# Nanobody variants against a putative Se/S carrier protein-like domain

The target is the putative Se/S carrier protein-like domain-containing protein from the Terrabacteria group.

Target sequence: MDCYLLFSSNNDAMELFGEARAAGLPARVSPTPRQARACCGVALLVGSDDAAAVELLARERGIPLEGVAALPRQIDPYRDRYC

Starting nanobody, numbered sequentially along the chain: EVQLVESGGGLVQPGGSLRLSCAASGFTLSGYNMVWVRQAPGKGLEWVATIGGKRGTIYYVDSVKGRFTISRDNAKKSLYLQMNSLRAEDTAVYYCAREPAGPYIYRAGELYFPYRGQGTLVTVSS

The two are predicted to dock like this:
């Protein structure tokens, strides 16, 4: 399971990415998956164990989230080519 | 069936301590992320503390750091919140909650931990 934090602006995504790094929480900048597509094309990818912590960090820092998507591990581009 | 039952709330003076308990049944406690949330009168839900299922990663809201401690006892199937140095602003109904199993998507405006108990009231007053 991969957890994506979703944002209404890329600036919010990048702000939370910086805050997560500063707090020692693993997060990656990722394209928003198609299933979760909302207002902006940038999401933060976090592991399931850390997702609640990064979400709560966003609330503490006043960084608004559009939502959260917990999805099966994304199919790599190579597998999509065979479908 | 997944059930969570909170207990340990009560009336306490400022500076006092309480220990909240959450009895879990119908699932393996260590398999899921768990949170304590609270709802002050007339207010929305506020996250307080979280503990990760696999690694046990612990995070607190800044307002309770150094005062509250979340813990888990898998043998007793229980989650705890030790609350020290209580303040009037800590007055709320406290809930333990569990994350969903499997995939989900939700939008902002809710804390998506759908399995919650009935809550236990903590009142901090002189």
């Amino acid at each position: 399971m991969d957890c994506y934090l979703l944002f209404s602006s890329n600036n919010d995504a990048m702000e939370l990415f910086g805050e997560a790094r500063a707090a020692g929480l693993p997060a990656r900048v990722s394209p928003t998956p198609r299933q979760a597509r909302a207002c902006c094309g940038v999401a933060l990818l976090v592991g399931s164990d850390d997702a609640a912590a990064v979400e709560l960090l966003a609330r503490e820092r006043g960084i608004p989230l559009e939502g959260v998507a917990a999805l099966p591990r994304q199919i790599d581009p190579y597998r999509d080519r065979y479908c | 069936e997944v059930q969570l039952v909170e207990s340990g709330g009560g009336l306490v003076q400022p500076g006092g301590s309480l220990r909240l308990s959450c009895a879990a049944s119908g699932f393996t406690l260590s398999g899921y992320n768990m949170v304590w949330v609270r709802q002050a009168p007339g207010k929305g839900l506020e996250w307080v503390a979280t503990i990760g299922g696999k690694r046990g990663t612990i995070y607190y809201v800044d307002s309770v750091k150094g005062r509250f401690t979340i813990s888990r006892d898998n043998a007793k199937k229980s989650l705890y919140l030790q609350m020290n140095s209580l303040r009037a602003e800590d007055t709320a109904v406290y809930y333990c909650a569990r994350e969903p199993a499997g995939p989900y998507i939700y939008r902002a405006g809710e804390l998506y931990f759908p399995y919650r108990g009935q809550g236990t009231l903590v009142t901090v007053s002189s």

All structures and binding effects described here are computed, and none is measured.

## CDR2 and the target helix

With T50V, predicted binding comes out much stronger than for the starting nanobody. T50, in CDR2, rests against A52 on a target helix, while valine also reaches target A53 and L56. The side chains are similar in size, so the gain probably comes from presenting a methyl group instead of a hydroxyl to this nonpolar patch. T50V becomes the template, the best design so far, on which new variants are built and against which they are compared.

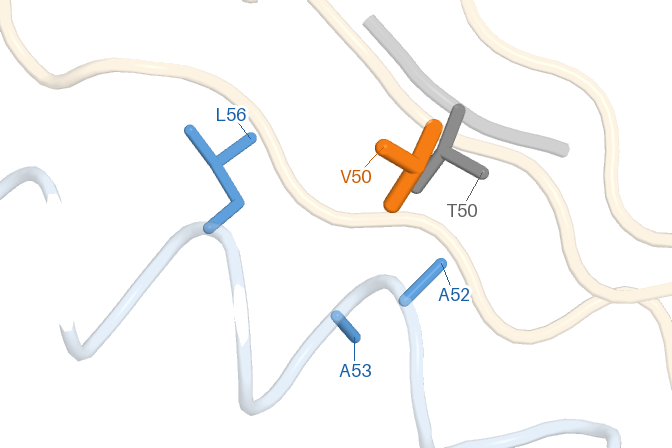
T50V beside target A52, A53 and L56, with the old side chain in gray, the new one in orange and target residues in blue. Here and below, any dashes link polar atoms that lie close in one sampled model; the text counts only contacts that most of the models share.

In the K54G variant, predicted binding is roughly preserved. K54 in CDR2 hydrogen-bonds to target D49 through its backbone, whereas glycine only grazes D49, and the neighboring binder R55 also loses its backbone bond to that residue. These bonds apparently contribute little, or their loss is offset in a way the contacts do not show. The template keeps K54.

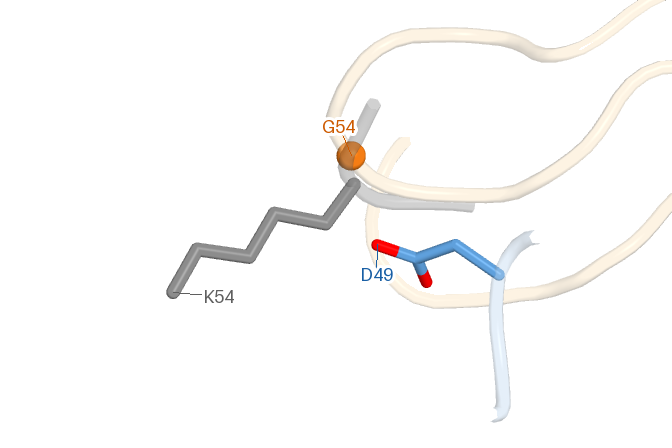
K54G with target D49.

R55W/T57D, also within CDR2, is predicted to strongly disfavor binding. In the template, R55 lies against target D49, bonds to it through the backbone and forms a salt bridge with target D50, while T57 touches and hydrogen-bonds to D50. The variant cannot be placed reliably on the target, so its contacts are unknown. Removing a positive charge and adding a negative one beside these aspartates is plausibly unfavorable, although the effects of the two substitutions cannot be separated. Neither is kept.

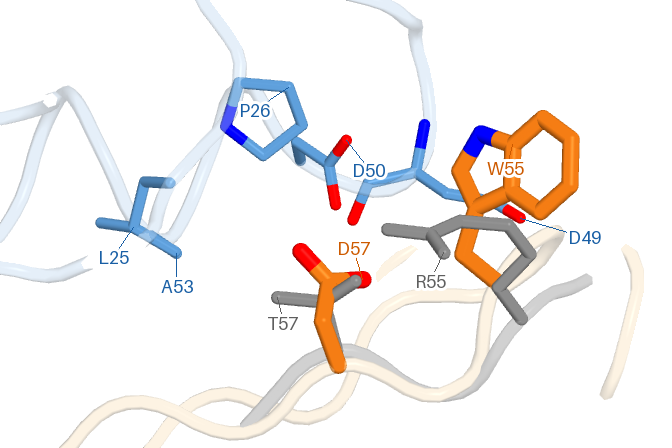
R55W/T57D laid onto the template's pose, near target L25, P26, D49, D50 and A53.

G52H greatly weakens modelled binding. G52 in CDR2 makes only marginal contact with target D49, and the histidine variant yields no dependable binding geometry. Glycine may be needed here because there is little room for a side chain, or because the loop relies on its backbone freedom. G52 stays.

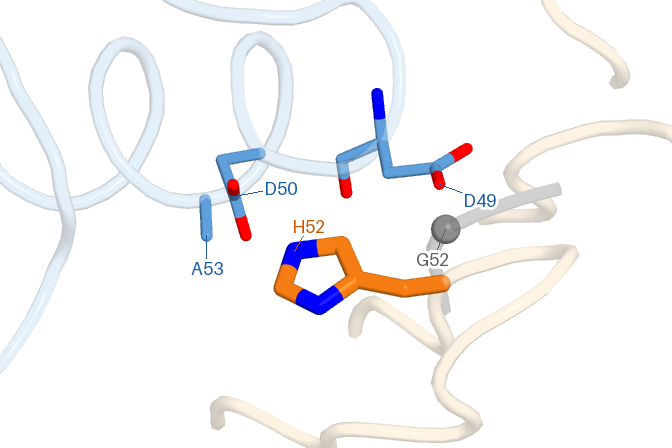
G52H near target D49, D50 and A53.

## CDR3 and the neighboring loops

The G31D/Y106R variant is expected to leave the nanobody better able to bind. Position 31 in CDR1 has no persistent target contact with either residue. In CDR3, Y106 hydrogen-bonds to target E55, and arginine replaces this with a salt bridge while keeping the packing and backbone pairing with target V68. Binder V61 also gains contact with target E60. The new charge pair may outweigh the arginine's proximity to the positively charged target R59, but a contribution from G31D cannot be excluded. Both substitutions enter the template.

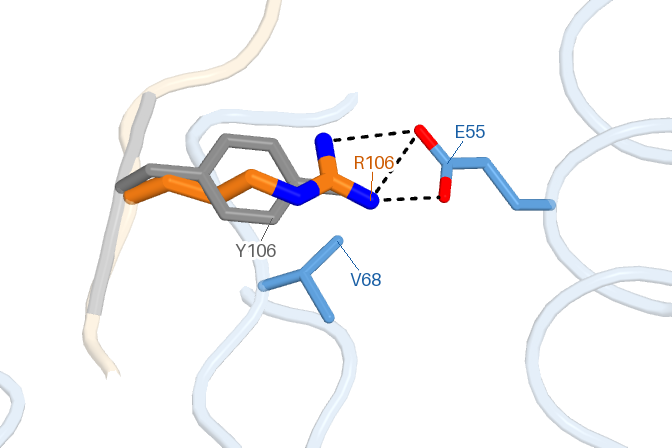
Y106R with target E55 and V68.

With Y112D, computed binding is stronger than for the template. Y112 in CDR3 only brushes target E55, whereas aspartate forms a salt bridge with target R59. That attraction appears to outweigh both the nearby negative charge of E55 and a lost contact between binder A108 and target L65. Y112D is carried forward.

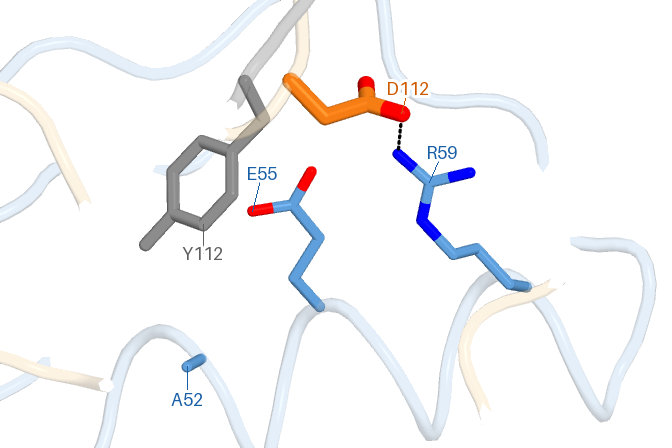
Y112D with target A52, E55 and R59.

In the G102E variant, predicted binding is sharply diminished. This CDR3 position has only glancing contact with target M1, before and after. The differences lie elsewhere: binder N33, W47 and V50 lose their packing against target A52, R59 and A53, respectively, while binder A108 regains target L65. Replacing the glycine may reshape the loop and shift how the nanobody sits on the helix. The template retains G102.

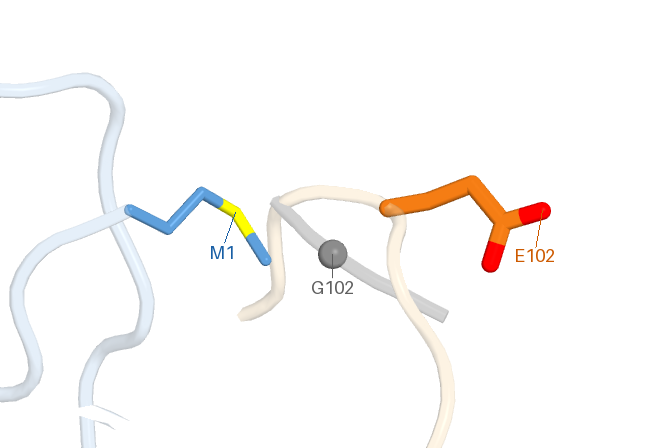
G102E beside target M1.

T57N/R106Y, spanning CDR2 and CDR3, strongly disfavors binding in the model. N57 keeps a hydrogen bond to target D50 and adds one to the backbone of target D49, but loses the threonine's packing on D50. Y106 retains the contacts with target V68 and trades the salt bridge to target E55 for a hydrogen bond. Binder R107 also comes near the like-charged target R37. The lost salt bridge is a plausible cost, but either substitution could be responsible, and both are set aside.

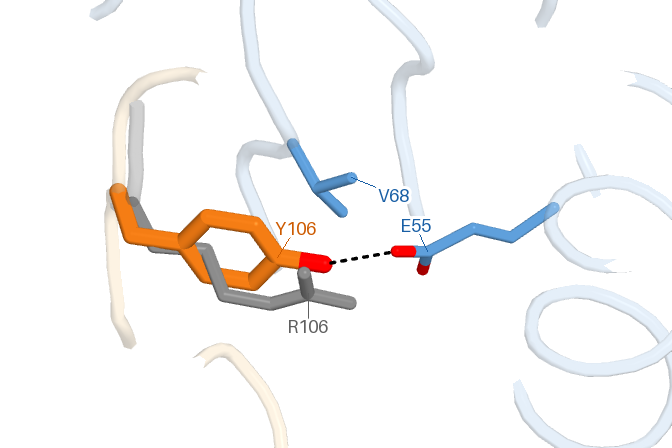
R106Y with target E55 and V68.

P103D weakens predicted binding. Proline and aspartate at this CDR3 position both lie against target M1 and P72, so the contacts alone do not explain the result. A carboxylate may be poorly suited to these nonpolar neighbors, and proline may also help hold the loop in shape. P103 remains in the template.

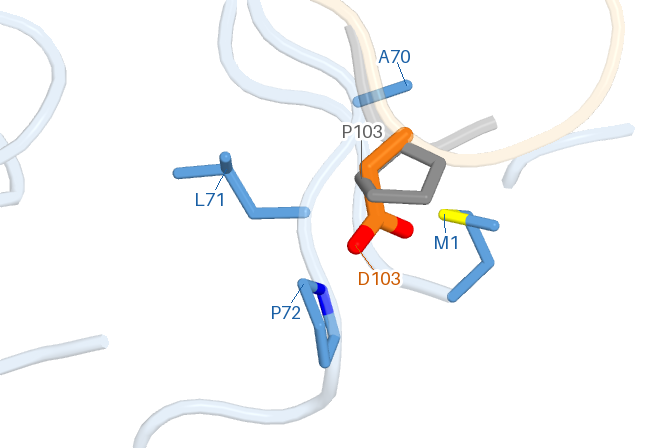
P103D among target M1, A70, L71 and P72.

## CDR2 at the acidic patch

The G52R variant is expected to leave the nanobody far less able to bind. Glycine sits at the margin of target D49, and no reliable complex emerges with arginine in its place. A positive charge might seem suited to target D49 and D50, yet arginine fares poorly, as histidine does. This suggests a constraint of space or backbone shape that charge cannot overcome, and G52 is again retained.

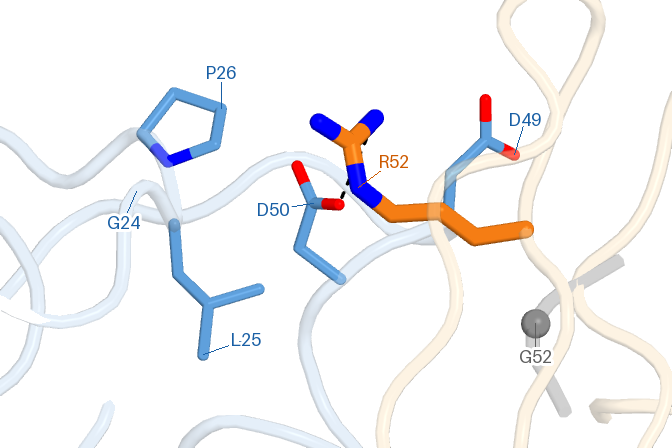
G52R near target G24, L25, P26, D49 and D50.

## CDR3 along the target strand and CDR1 at the helix

With A108V, predicted binding comes out about equal to that of the template. Both residues pair with target E66 through a backbone hydrogen bond, but packing shifts from E66 to target L65 and G67. The backbones of binder G109 and E110 also gain hydrogen bonds to target R59. The added contacts bring no clear benefit, perhaps because the preserved backbone pairing matters most at this CDR3 position. The template keeps A108.

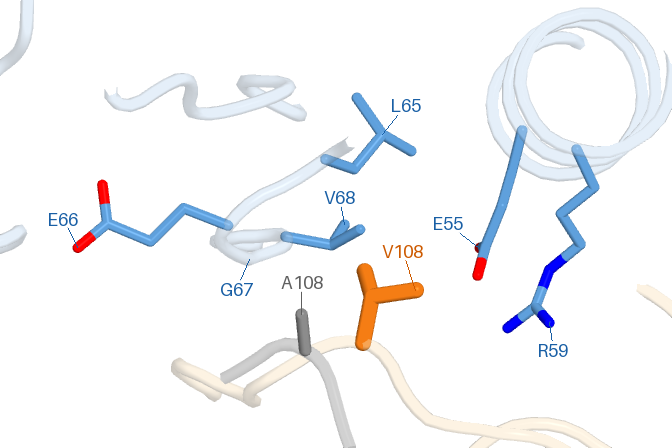
A108V with target E55, R59 and L65 through V68.

In the R106S variant, computed binding is diminished. Serine maintains the backbone bond to target V68 but loses both the salt bridge to target E55 and the packing on V68, as might be expected of a short, neutral side chain. Binder T57 also stops packing against target D50. This single substitution suggests that the arginine side chain contributes beyond the backbone pairing, and R106 stays.

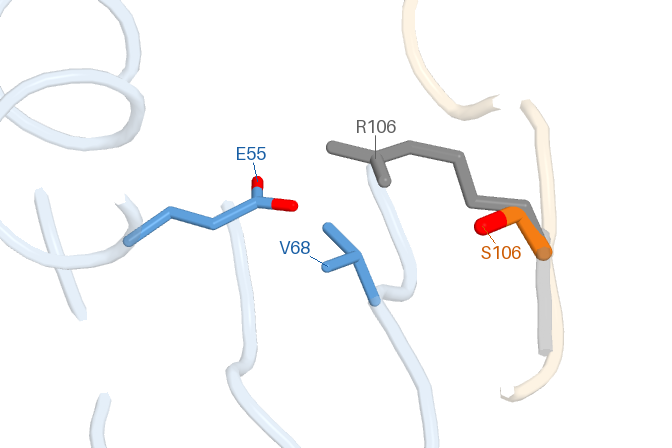
R106S with target E55 and V68.

N33L, within CDR1, is predicted to strongly disfavor binding. N33 hydrogen-bonds to the backbone of target S48 and touches target A52, and leucine keeps only the A52 contact. Among other shifts, binder W47 loses contact with target E55, binder G109 gains a backbone bond to it, and the packing of binder A108 moves from target E66 to L65. The likeliest cost is that leucine leaves a polar backbone group of S48 without its partner. N33L is not kept.

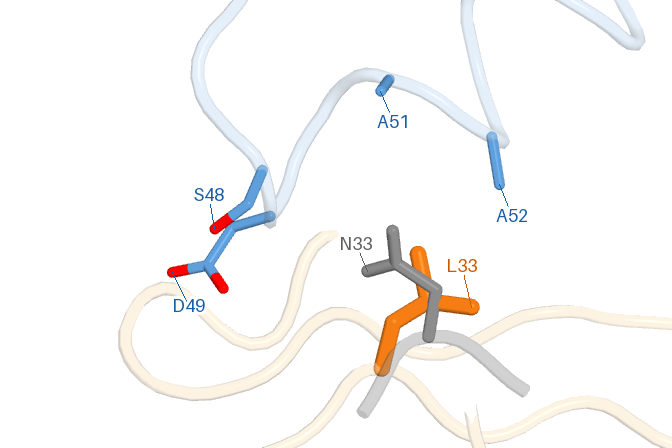
N33L with target S48, D49, A51 and A52.

Y104V improves modelled binding. Y104 in CDR3 lies against target V68 and A70, while valine gives up this packing and keeps just the backbone pairing with A70. Binder R106 is also no longer close to the like-charged target R59. The local contacts do not readily account for the gain, but valine's preference for extended backbone conformations may suit pairing with the target strand, and reduced repulsion may help. Y104V joins the template.

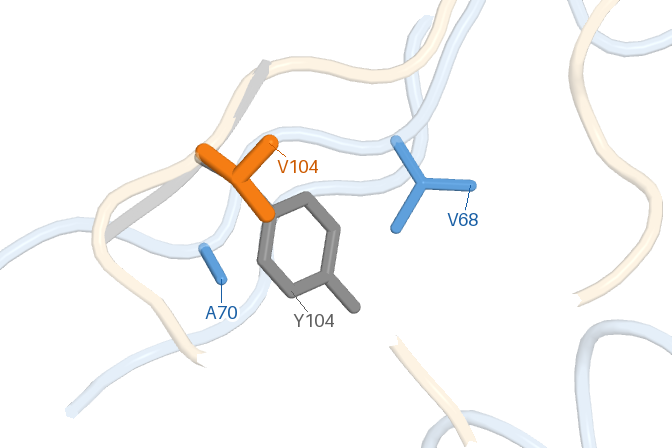
Y104V beside target V68 and A70.

## The helix face around target A52 and E55

The V50T variant is expected to leave the nanobody much less able to bind. The restored threonine still touches target A52 and A53 but no longer reaches target L56. Binder N33, W47 and L111 lose packing against target A52, R59 and G67, respectively, and new contacts from binder G53, I105 and A108 evidently do not compensate. The result mirrors T50V and supports a preference for a nonpolar side chain that reaches L56. V50 is retained.

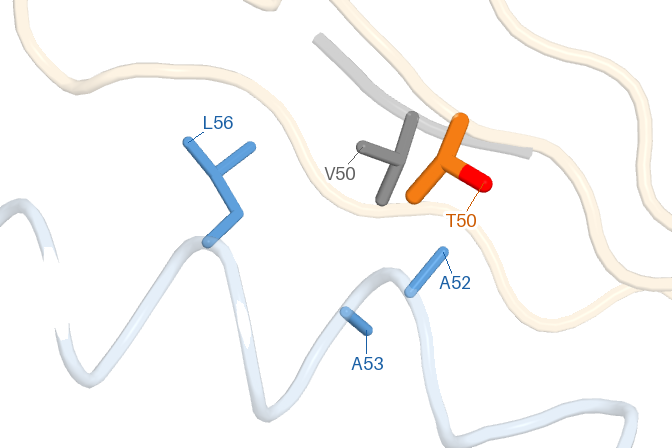
V50T with target A52, A53 and L56.

With F113D, predicted binding is weaker than for the template. F113 in CDR3 only skims target A52 and E55, and aspartate has no lasting target contact. However, binder D112 loses its salt bridge to target R59, and binder A108 and L111 lose packing on the target strand. Binder E99 gains contact with target A52 but approaches the like-charged target E55, as binder K65 does target R61. The phenylalanine may therefore act indirectly by supporting the shape of CDR3, and it stays in the template.

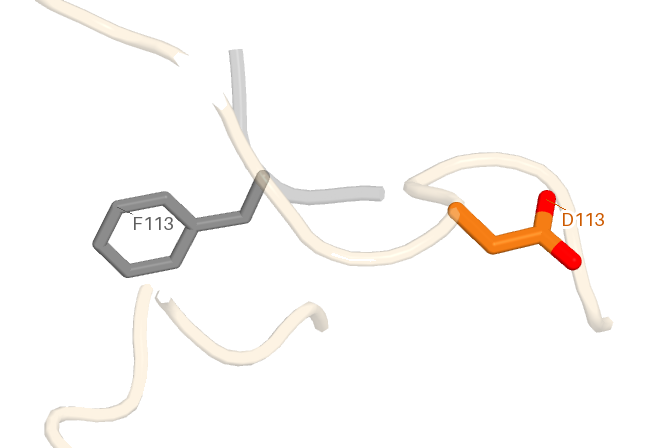
F113D with the template laid onto the variant's pose, where no target residue is close enough to be drawn.

In the R106K variant, computed binding is greatly diminished. Lysine preserves the salt bridge to target E55 and the backbone bond to target V68, but loses the packing on V68. Positive charge alone thus seems insufficient, and arginine's broad guanidinium group may fit the site better. The contacts do not explain why the loss is so large when serine, with no salt bridge, costs less in its own comparison. R106K is not kept.

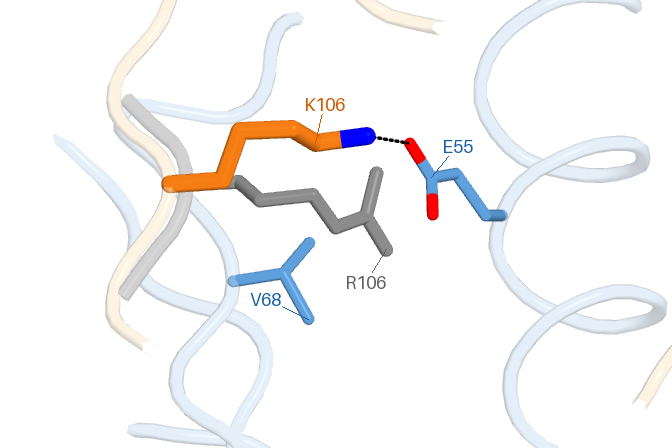
R106K with target E55 and V68.

## The whole interface

The best design of the series carries G31D/T50V/Y104V/Y106R/Y112D. It is predicted to bind far better than the starting nanobody, and its interface is modelled with confidence.

Final sequence: EVQLVESGGGLVQPGGSLRLSCAASGFTLSDYNMVWVRQAPGKGLEWVAVIGGKRGTIYYVDSVKGRFTISRDNAKKSLYLQMNSLRAEDTAVYYCAREPAGPVIRRAGELDFPYRGQGTLVTVSS

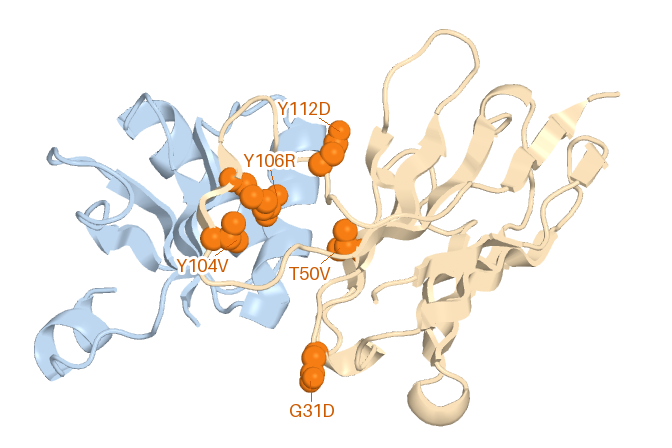
The final complex, with the target in pale blue, the binder in pale orange and the side chains that differ from the start as orange spheres.

Along the target helix, the predictions favor a nonpolar center with polar partners around it. Valine at binder position 50 covers target A52, A53 and L56, accompanied by binder W47 and Y59, which are not varied here. Binder position 33 favors asparagine, which can hydrogen-bond to the backbone of target S48. Among the charges, the favored arrangement pairs binder R106 with target E55 and binder D112 with target R59, and keeps binder R55 and T57 at target D49 and D50.

Along the target strand, the favored designs preserve backbone pairing from binder positions 104, 106 and 108 to target A70, V68 and E66, respectively. Valine is preferred to tyrosine at 104, arginine to lysine or serine at 106, and alanine and valine serve about equally at 108.

The predictions argue against large side chains in place of binder G52 or G102, aspartate in place of binder P103 or F113, threonine at binder position 50, leucine at 33, and the R55W/T57D pair. Binder G52, G102 and F113 hardly contact the target, yet every replacement tried there lowers predicted binding, so sparse contact does not mean that a position is free to change.